User: The target is the bacterial transcription elongation factor GreA: MRIPMRKAEKLRIEENEPDYNITQSGLVRMQNELENLKKNVRPRAIEDVRTTLEMGDLSENAGYQEAKARLRRINTRILTLDDRIKKALVIEEGSGKSGKIRLGSTVTISANNKKITYQIVGPQEANPSRGRISHVSPLGSELLGKQAGDRAIVKAGGKEVEYEILEVE
The starting antibody Fv is: VH: EVQLVESGGGLVQPGGSLRLSCAASGYTISDHSINWVRQAPGKGLEWVGRIWAKNGATQYSGKFKGRFTISADTSKNTAYLQMNSLRAEDTAVYYCARDNSRGGYYLEVWGQGTLVTVSS VL: DIQMTQSPSSLSASVGDRVTITCRSSQSITDKGGKNFLEWYQQKPGKAPKLLIYKASNLQSGVPSRFSGSGSGTDFTLTISSLQPEDFATYYCFQTISLTYTFGQGTKVEIK

In silico complex, binder last:
Amino acid sequence: MRIPMRKAEKLRIEENEPDYNITQSGLVRMQNELENLKKNVRPRAIEDVRTTLEMGDLSENAGYQEAKARLRRINTRILTLDDRIKKALVIEEGSGKSGKIRLGSTVTISANNKKITYQIVGPQEANPSRGRISHVSPLGSELLGKQAGDRAIVKAGGKEVEYEILEVE
Amino acid sequence: EVQLVESGGGLVQPGGSLRLSCAASGYTISDHSINWVRQAPGKGLEWVGRIWAKNGATQYSGKFKGRFTISADTSKNTAYLQMNSLRAEDTAVYYCARDNSRGGYYLEVWGQGTLVTVSS
Amino acid sequence: DIQMTQSPSSLSASVGDRVTITCRSSQSITDKGGKNFLEWYQQKPGKAPKLLIYKASNLQSGVPSRFSGSGSGTDFTLTISSLQPEDFATYYCFQTISLTYTFGQGTKVEIK
Repeated sequence: MRIPMRKAEKLRIEENEPDYNITQSGLVRMQNELENLKKNVRPRAIEDVRTTLEMGDLSENAGYQEAKARLRRINTRILTLDDRIKKALVIEEGSGKSGKIRLGSTVTISANNKKITYQIVGPQEANPSRGRISHVSPLGSELLGKQAGDRAIVKAGGKEVEYEILEVE
Repeated sequence: EVQLVESGGGLVQPGGSLRLSCAASGYTISDHSINWVRQAPGKGLEWVGRIWAKNGATQYSGKFKGRFTISADTSKNTAYLQMNSLRAEDTAVYYCARDNSRGGYYLEVWGQGTLVTVSS
Repeated sequence: DIQMTQSPSSLSASVGDRVTITCRSSQSITDKGGKNFLEWYQQKPGKAPKLLIYKASNLQSGVPSRFSGSGSGTDFTLTISSLQPEDFATYYCFQTISLTYTFGQGTKVEIK
């Protein structure tokens, strides 16, 4: 009989666990997606399986197999969202009293004579094109712990880019 | 109470120089940026430049390139606008204004302005 | 430099009128996160400007609720829902997304 995991394997898995840190708005979006999947998307996918089942030979029906695959993906997504919502660690937005950049901070920086605002978030919410960067990204990790007036130097693609930190919220 | 008071305006000949002062009270000038904004008689507002004394960062409107220099003396809690090679079109009321944050998004506190007249 | 163009340049209105002033920038002044680097200032003759609205839509403390701001990208609007006698002034928009800041040319609101 095999015990679940050795101590070293368990520590490695724990280090690779999904990051459950999420902003309040991210949590609300996941809850809305979960509700829509349960109320609207899954019932339609179930009906599609039933409809394609009525069309012919069940074991070789491409439409039926595709409908089953979609339903399986939907069920997997529902389980993933349910787990993330239950385990969610809602991060406090803002930098608190210290004014130092932390997970959840909104930072205004400048480079090349232009201002850019980023919120520092967990990897699951990161979307640089929407102004959210991961705290583990090159820029996000360099910004952590700094404050307005500091500079951040980020190496990316063999280049160094210097940012001035203008405001931390 | 946070206050800004400009001084040093007056009459000056074309080609001359003048230094304006912006004395701050009720806060420490290194905590915010100080901006200079001018307004020619009957005309609109024109941003001149700013300084953040904490790190020495300055920025200028390209219209004044090389003629105007912004500085600060934190021991006197005062910012300065040094204007050189003055021209008739530099005749204006000059305001200093403090931003809301160290990064300079919006100008919350304004001085009363000081008039500079450039005329023969 | 980012050019800021206000419309109209001037207007005449009566007390109680709804007034709308527009500001158009030569390029977007909304960053990727949706933050609008746009302010509105009011200036009365012989006085320093006064901040009304910051970040396009946020009302500064002490400013009456009849003032409101909206817009994003390149197009922004200041609205006075019911003009009062103390609102006759010149209004300026101001961008700060570039480190080289610029004002609009101003909109003068006069009593009819």
Where do they meet?

Model: All structures and binding effects here are computed, not measured. Numbering is sequential along each chain. The light chain lies along target Asn113 to Thr117, surrounding Lys115, and its lysines pair with target Glu167 and Glu169. The heavy chain covers target Ala148 and Gly149, in a loop, and the strand from Glu164 to Glu167. The starting design is our first reference, and any mutant that improves on the reference takes its place.

User: Heavy-chain Ala57, in CDR-H2, grazes target Glu164. What does p.Ala57Ser do?

Model: It is predicted to be beneficial, and this mutant becomes the reference. Serine also only brushes Glu164 in this model. A hydroxyl may suit the nearby carboxylate better than a methyl does, but the contacts do not establish that.

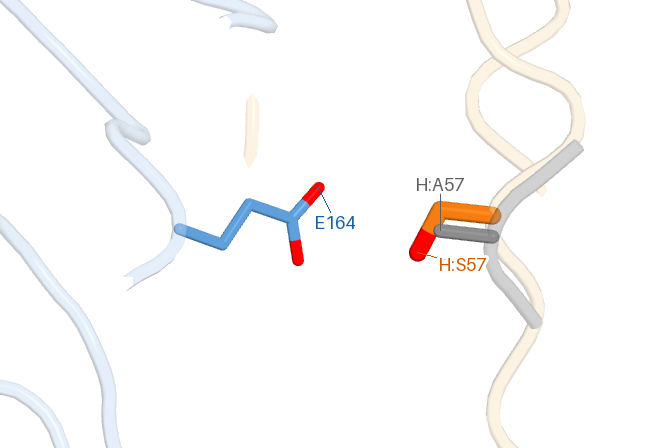
Heavy-chain p.Ala57Ser is shown with the old side chain in gray, the new one in orange and target Glu164 in blue. Each close-up shows one of several predicted models, with close polar atoms joined by dashes; the text follows the consensus of the predictions, so the two can differ.

User: Heavy-chain Trp52, in CDR-H2, rests on target Ala148 and Gly149. Light-chain Ile97, in CDR-L3, lies against target Lys114 and pairs backbones with Lys115. What about p.Trp52Gly with p.Ile97Ser?

Model: The pair is predicted to be severely damaging, so the reference stays. The antibody cannot be placed reliably on the target. Removing two large hydrophobic side chains probably costs both chains their support, though their shares cannot be separated.

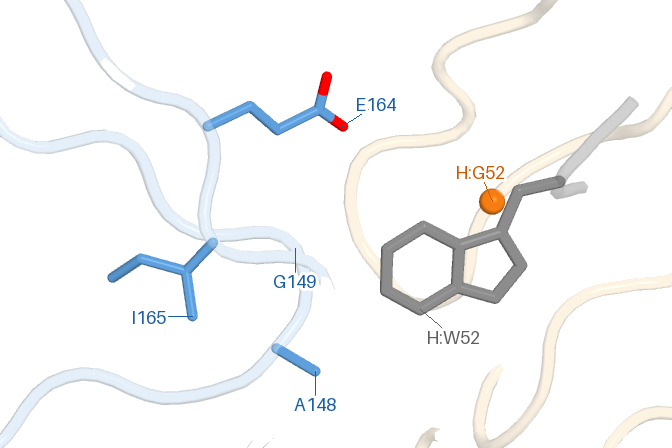
Heavy-chain p.Trp52Gly is shown with target Ala148, Gly149, Glu164 and Ile165.

User: And heavy-chain p.Trp52Arg alone, replacing that ring over target Ala148 and Gly149?

Model: This mutant is inferior by the score and is dropped. Arginine keeps the Gly149 contact, forms a salt bridge with target Glu164 and bonds to the Leu166 backbone, but leaves Ala148. Other salt bridges appear, while the light chain loses hydrogen bonds to target Asn113. Added charge pairs apparently cannot substitute for a broad ring seated on small residues.

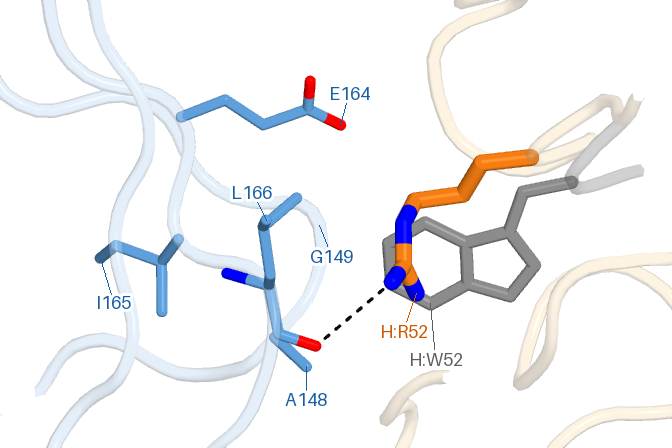
Heavy-chain p.Trp52Arg is shown with target Ala148, Gly149, Glu164 and Leu166.

User: Heavy-chain Ser30, in CDR-H1, has no lasting contact with the target. How does p.Ser30Thr fare?

Model: It is predicted to be neutral and is not kept. Threonine does not engage the target either, so its extra methyl probably has nothing to act on.

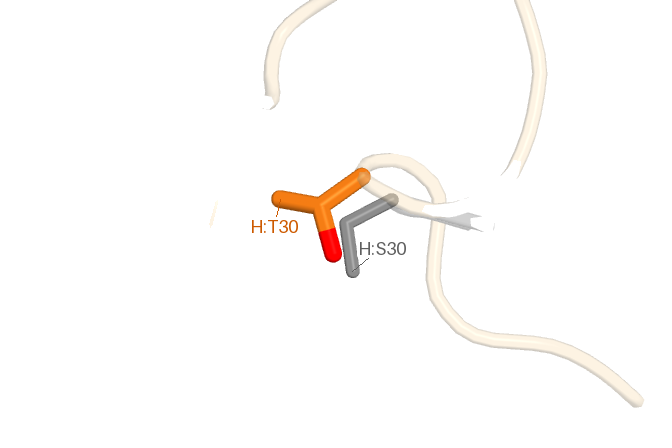
Heavy-chain p.Ser30Thr is shown with no target residue near enough to draw.

User: Heavy-chain Tyr105, in CDR-H3, lightly touches target Thr108, Lys115 and Glu167, while light-chain Gly33, in CDR-L1, skims target Arg130 and Gly131. What about p.Tyr105Gly with p.Gly33Leu?

Model: Together they are predicted to boost binding, and both enter the reference. The new glycine makes no stable contact, whereas the leucine settles against target Thr117, Gln119 and Gly131. Light-chain Lys55 also gains a salt bridge to target Glu169. Leucine may cover unused surface, and losing a loosely engaged ring may ease the fit, but neither replacement can be credited alone.

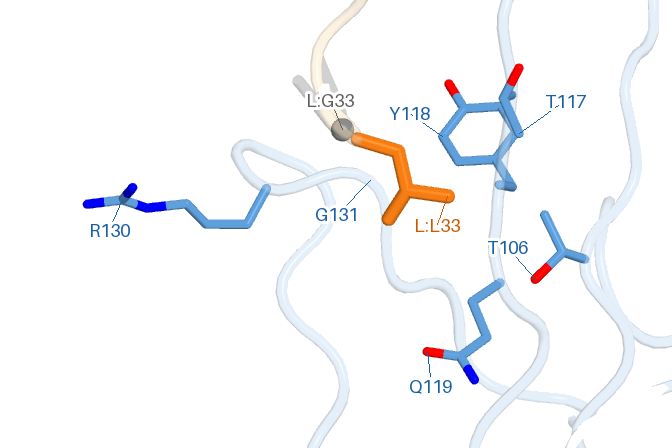
Light-chain p.Gly33Leu is shown with target Thr117, Gln119, Arg130 and Gly131.

User: Light-chain Phe37, in CDR-L1, presses on target Thr108 and Lys115, and light-chain Ile97 holds target Lys114 and Lys115. What happens with p.Phe37Lys and p.Ile97Lys?

Model: They are predicted to be strongly deleterious and are discarded. Light-chain Lys37 pairs with target Glu167 and Glu169, and light-chain Lys97 has a backbone hydrogen bond to target Lys115. However, the original packing is gone, the antibody shifts, and CDR-H2 loses contacts with target Ala148, Gly149 and Glu164. The hydrophobic side chains probably help set the orientation of the whole Fv.

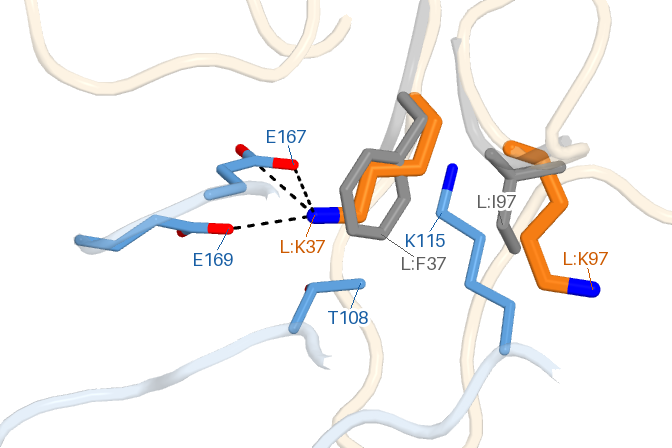
Light-chain p.Ile97Lys and p.Phe37Lys are shown with target Thr108, Lys115, Glu167 and Glu169, the old binder overlaid on the new pose.

User: Suppose light-chain p.Ile97Asp, beside target Lys114 and Lys115, comes with light-chain p.Thr100Asn, where the threonine just reaches target Asn113?

Model: That combination is predicted to diminish binding, so the reference stands. Aspartate only grazes target Lys115, without the backbone pairing or Lys114 packing, and asparagine has no steady partner. Hydrogen bonds to target Glu164 and the Thr117 backbone also disappear. Neighbouring lysines do not guarantee a salt bridge, and here they seem to serve better as packing surface.

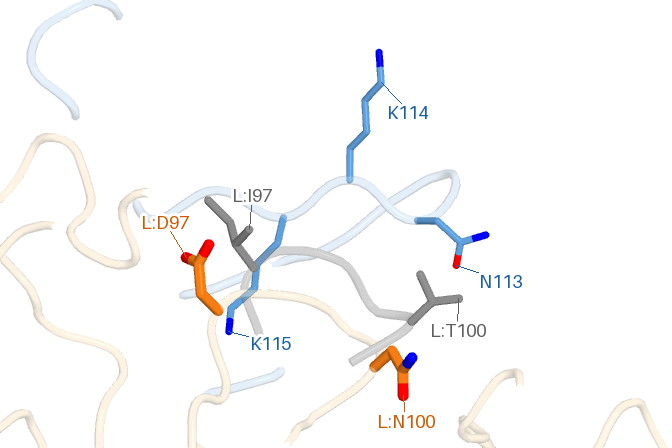
Light-chain p.Ile97Asp and p.Thr100Asn are shown with target Asn113, Lys114 and Lys115.

User: Heavy-chain Gly103, in CDR-H3, pairs backbones with target Leu166. What about p.Gly103Leu plus light-chain p.Ile97Arg, again at target Lys114 and Lys115?

Model: The mutant is predicted to be damaging and is set aside. Leucine touches target Leu166 but loses the backbone pairing, while arginine keeps its pairing with target Lys115 but gives up Lys114. Heavy-chain Lys54 also lets go of target Ala148 and Gly149. Either replacement could be responsible, perhaps by crowding a close backbone approach.

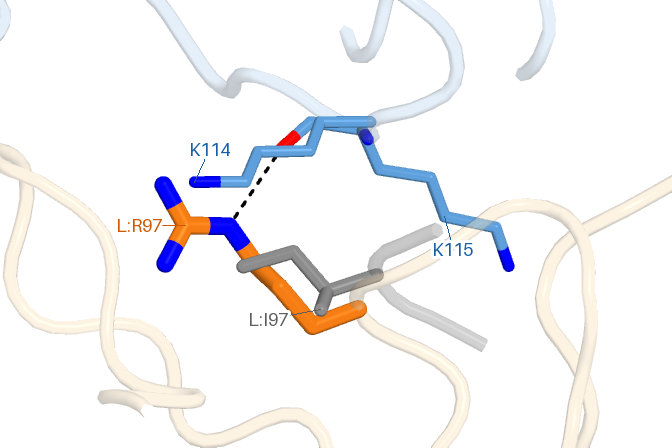
Light-chain p.Ile97Arg is shown with target Lys114 and Lys115.

User: Light-chain Lys32 leans on target Ser129 and Arg130, and light-chain Leu33 on target Thr117, Gln119 and Gly131. What do p.Lys32Pro and p.Leu33Gly do?

Model: They are predicted to be tolerated, with no gain to carry forward. Proline meets target Ile116, and glycine only skims Arg130 and Gly131. Proline's contact or rigidity may offset the lost leucine, or the leucine may matter less than its contacts suggest.

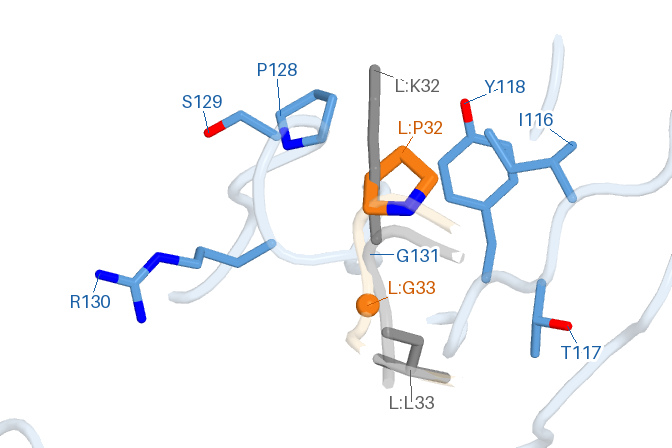
Light-chain p.Lys32Pro and p.Leu33Gly are shown with target Ile116, Thr117, Ser129, Arg130 and Gly131.

User: Heavy-chain Ser101, in CDR-H3, brushes target Leu166 and Glu167. Light-chain Lys55, in CDR-L2, forms a salt bridge with target Glu169. How about p.Ser101Lys with p.Lys55Pro?

Model: By the score the mutant is about level with the reference, which stays. The new lysine pairs with target Glu167, while proline makes no lasting contact, and light-chain Lys35 loses its hold on target Thr108 and Thr117. One salt bridge to this acidic patch plausibly stands in for another.

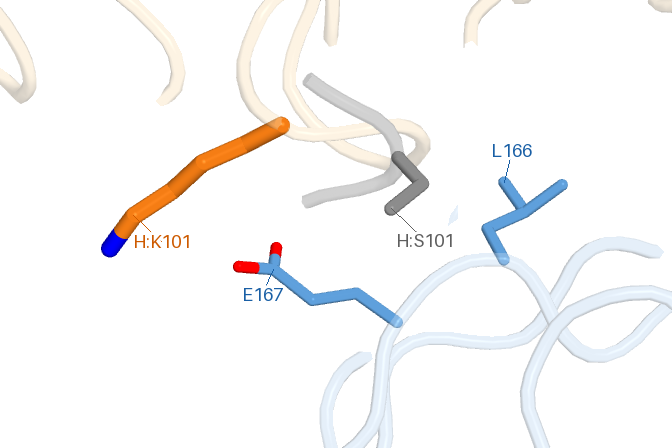
Heavy-chain p.Ser101Lys is shown with target Leu166 and Glu167.

User: Heavy-chain Arg50, in CDR-H2, and Arg102, in CDR-H3, both just reach target Leu166. What follows from p.Arg50Tyr and p.Arg102Asn?

Model: The predicted effect is neutral, and neither is kept. Tyrosine has no consistent partner, and asparagine rests against target Ala148. Both arginines probably contribute little at this interface.

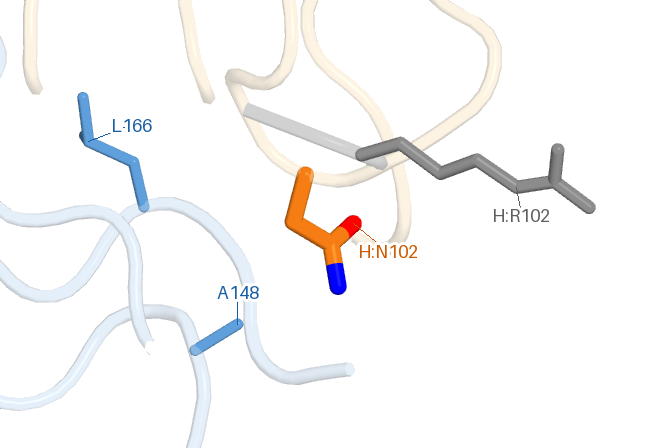
Heavy-chain p.Arg102Asn is shown with target Ala148 and Leu166, the old binder overlaid on the new pose.

User: Light-chain Lys35, in CDR-L1, hydrogen-bonds to target Thr108, lies on Thr117 and pairs with Glu167 and Glu169. Heavy-chain Gly56, in CDR-H2, has no regular contact. What about p.Lys35Arg with p.Gly56Asp?

Model: This pair is predicted to be deleterious and is dropped. Arginine retains target Thr117 and Glu169 but loses Thr108 and Glu167, and light-chain Asp31 loosens its grip on target Thr117. The new aspartate finds no partner. The broader arginine tip may unsettle CDR-L1, although the heavy chain's loss of a flexible glycine could also matter.

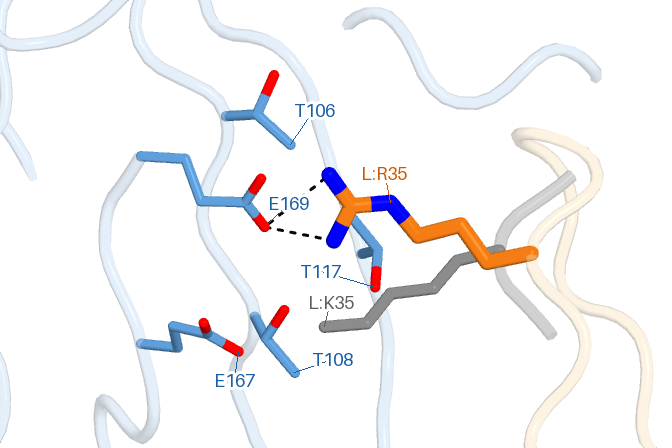
Light-chain p.Lys35Arg is shown with target Thr108, Thr117, Glu167 and Glu169.

User: What of light-chain p.Ile97Phe alone, where isoleucine packs against target Lys114 and pairs with the Lys115 backbone?

Model: It is predicted to diminish binding, leaving the reference in place. Phenylalanine loses both interactions and merely grazes Lys115, and light-chain Ser98 loses its hydrogen bond to target Asn113. Hydrophobicity thus seems insufficient. Isoleucine's compact, beta-branched shape probably helps CDR-L3 lie along the target strand.

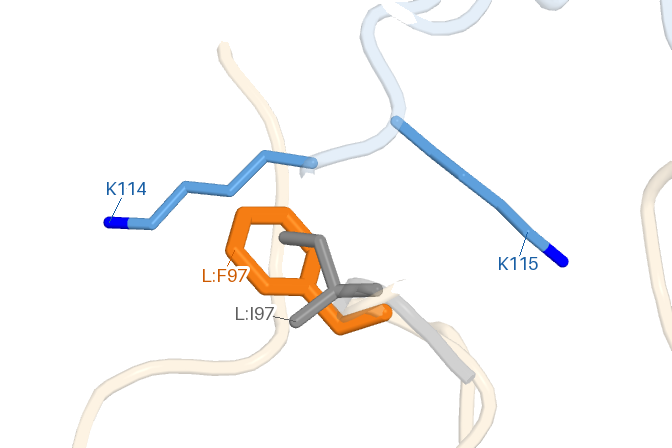
Light-chain p.Ile97Phe is shown with target Lys114 and Lys115.

User: Light-chain Leu33 covers target Thr117, Gln119 and Gly131, and the backbone of light-chain Thr96, in CDR-L3, bonds to target Lys115. How do p.Leu33Met and p.Thr96Gln fare?

Model: They are predicted to be neutral and are not adopted. Methionine keeps leucine's contacts and adds target Thr106 and Tyr118, while glutamine adds a side-chain hydrogen bond to target Lys115. The cost of ordering longer, flexible side chains may cancel those gains.

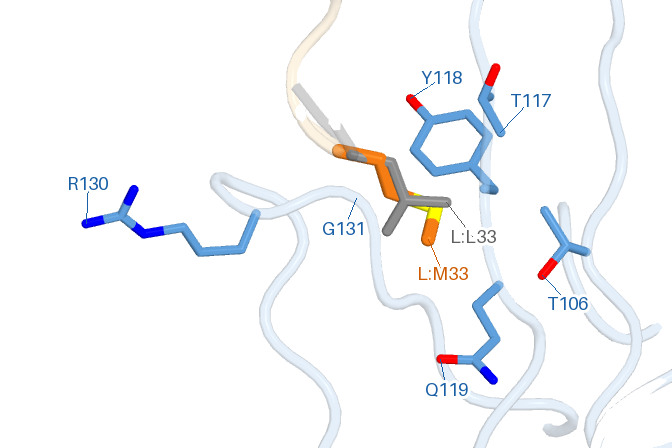
Light-chain p.Leu33Met is shown with target Thr106, Thr117, Tyr118, Gln119 and Gly131.

User: And light-chain p.Lys35Tyr, replacing the lysine that engages target Thr108, Thr117, Glu167 and Glu169?

Model: Tyrosine is predicted to be tolerated, without displacing the reference. It gives up the salt bridges and hydrogen bond and lies against target Thr106 and Thr117, while light-chain Leu33 gains target Tyr118. Packing may compensate for the charge pairs, so a positive charge appears optional here.

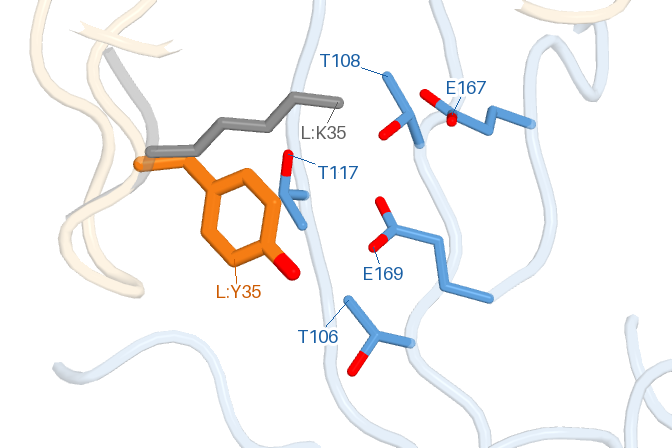
Light-chain p.Lys35Tyr is shown with target Thr106, Thr108, Thr117, Glu167 and Glu169.

User: Heavy-chain Asn55, in CDR-H2, hydrogen-bonds to target Glu164 and the Gly149 backbone. What does p.Asn55Ser do?

Model: Predicted binding is about the same, so asparagine stays. Serine still bonds to target Glu164, sits against it and Gly149, and reaches Arg151 through a backbone hydrogen bond. Either small polar residue seems able to do this job.

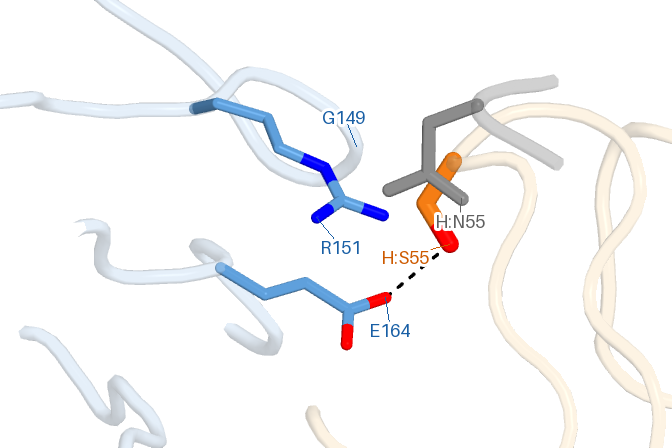
Heavy-chain p.Asn55Ser is shown with target Gly149, Arg151 and Glu164.

User: Which design is best overall?

Model: The one carrying heavy-chain p.Ala57Ser and p.Tyr105Gly with light-chain p.Gly33Leu: VH: EVQLVESGGGLVQPGGSLRLSCAASGYTISDHSINWVRQAPGKGLEWVGRIWAKNGSTQYSGKFKGRFTISADTSKNTAYLQMNSLRAEDTAVYYCARDNSRGGGYLEVWGQGTLVTVSS VL: DIQMTQSPSSLSASVGDRVTITCRSSQSITDKLGKNFLEWYQQKPGKAPKLLIYKASNLQSGVPSRFSGSGSGTDFTLTISSLQPEDFATYYCFQTISLTYTFGQGTKVEIK
It is far superior to the start by the score, and its interface is predicted with moderate confidence. In this model, heavy-chain Ser57 does hydrogen-bond to target Glu164.

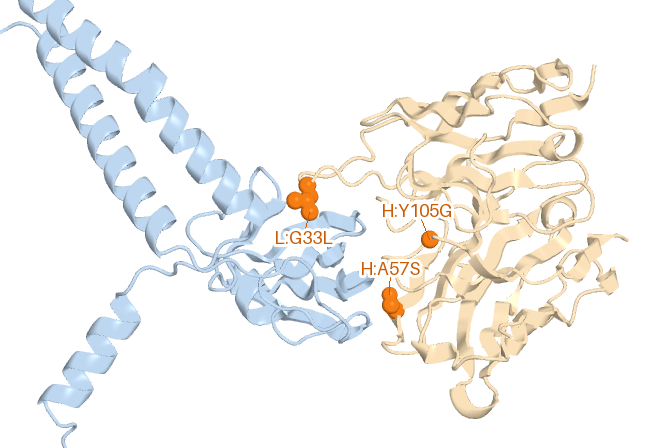
The whole final complex is shown with the target in pale blue, the binder in pale orange and side chains that differ from the start as orange spheres.

User: So what does this target want from a binder?

Model: The predictions favor a CDR-L3 backbone paired with target Asn113 and Lys115, with isoleucine at light-chain 97 against target Lys114. Every mutant replacing that isoleucine is inferior, though only phenylalanine appears on its own. The rings of light-chain Phe37 and Tyr101 flank target Lys115. On the heavy chain, the predictions favor Trp52 over target Ala148 and Gly149, small polar residues at heavy-chain 55 and 57 beside target Glu164, and possibly glycine at heavy-chain 103 for pairing with target Leu166.

Glycine at heavy-chain 105 and leucine at light-chain 33 are predicted to be advantageous together, while light-chain 35 accepts lysine or tyrosine. The predictions argue against stripping out the hydrophobic anchors or trading them for charged residues, even when new salt bridges form.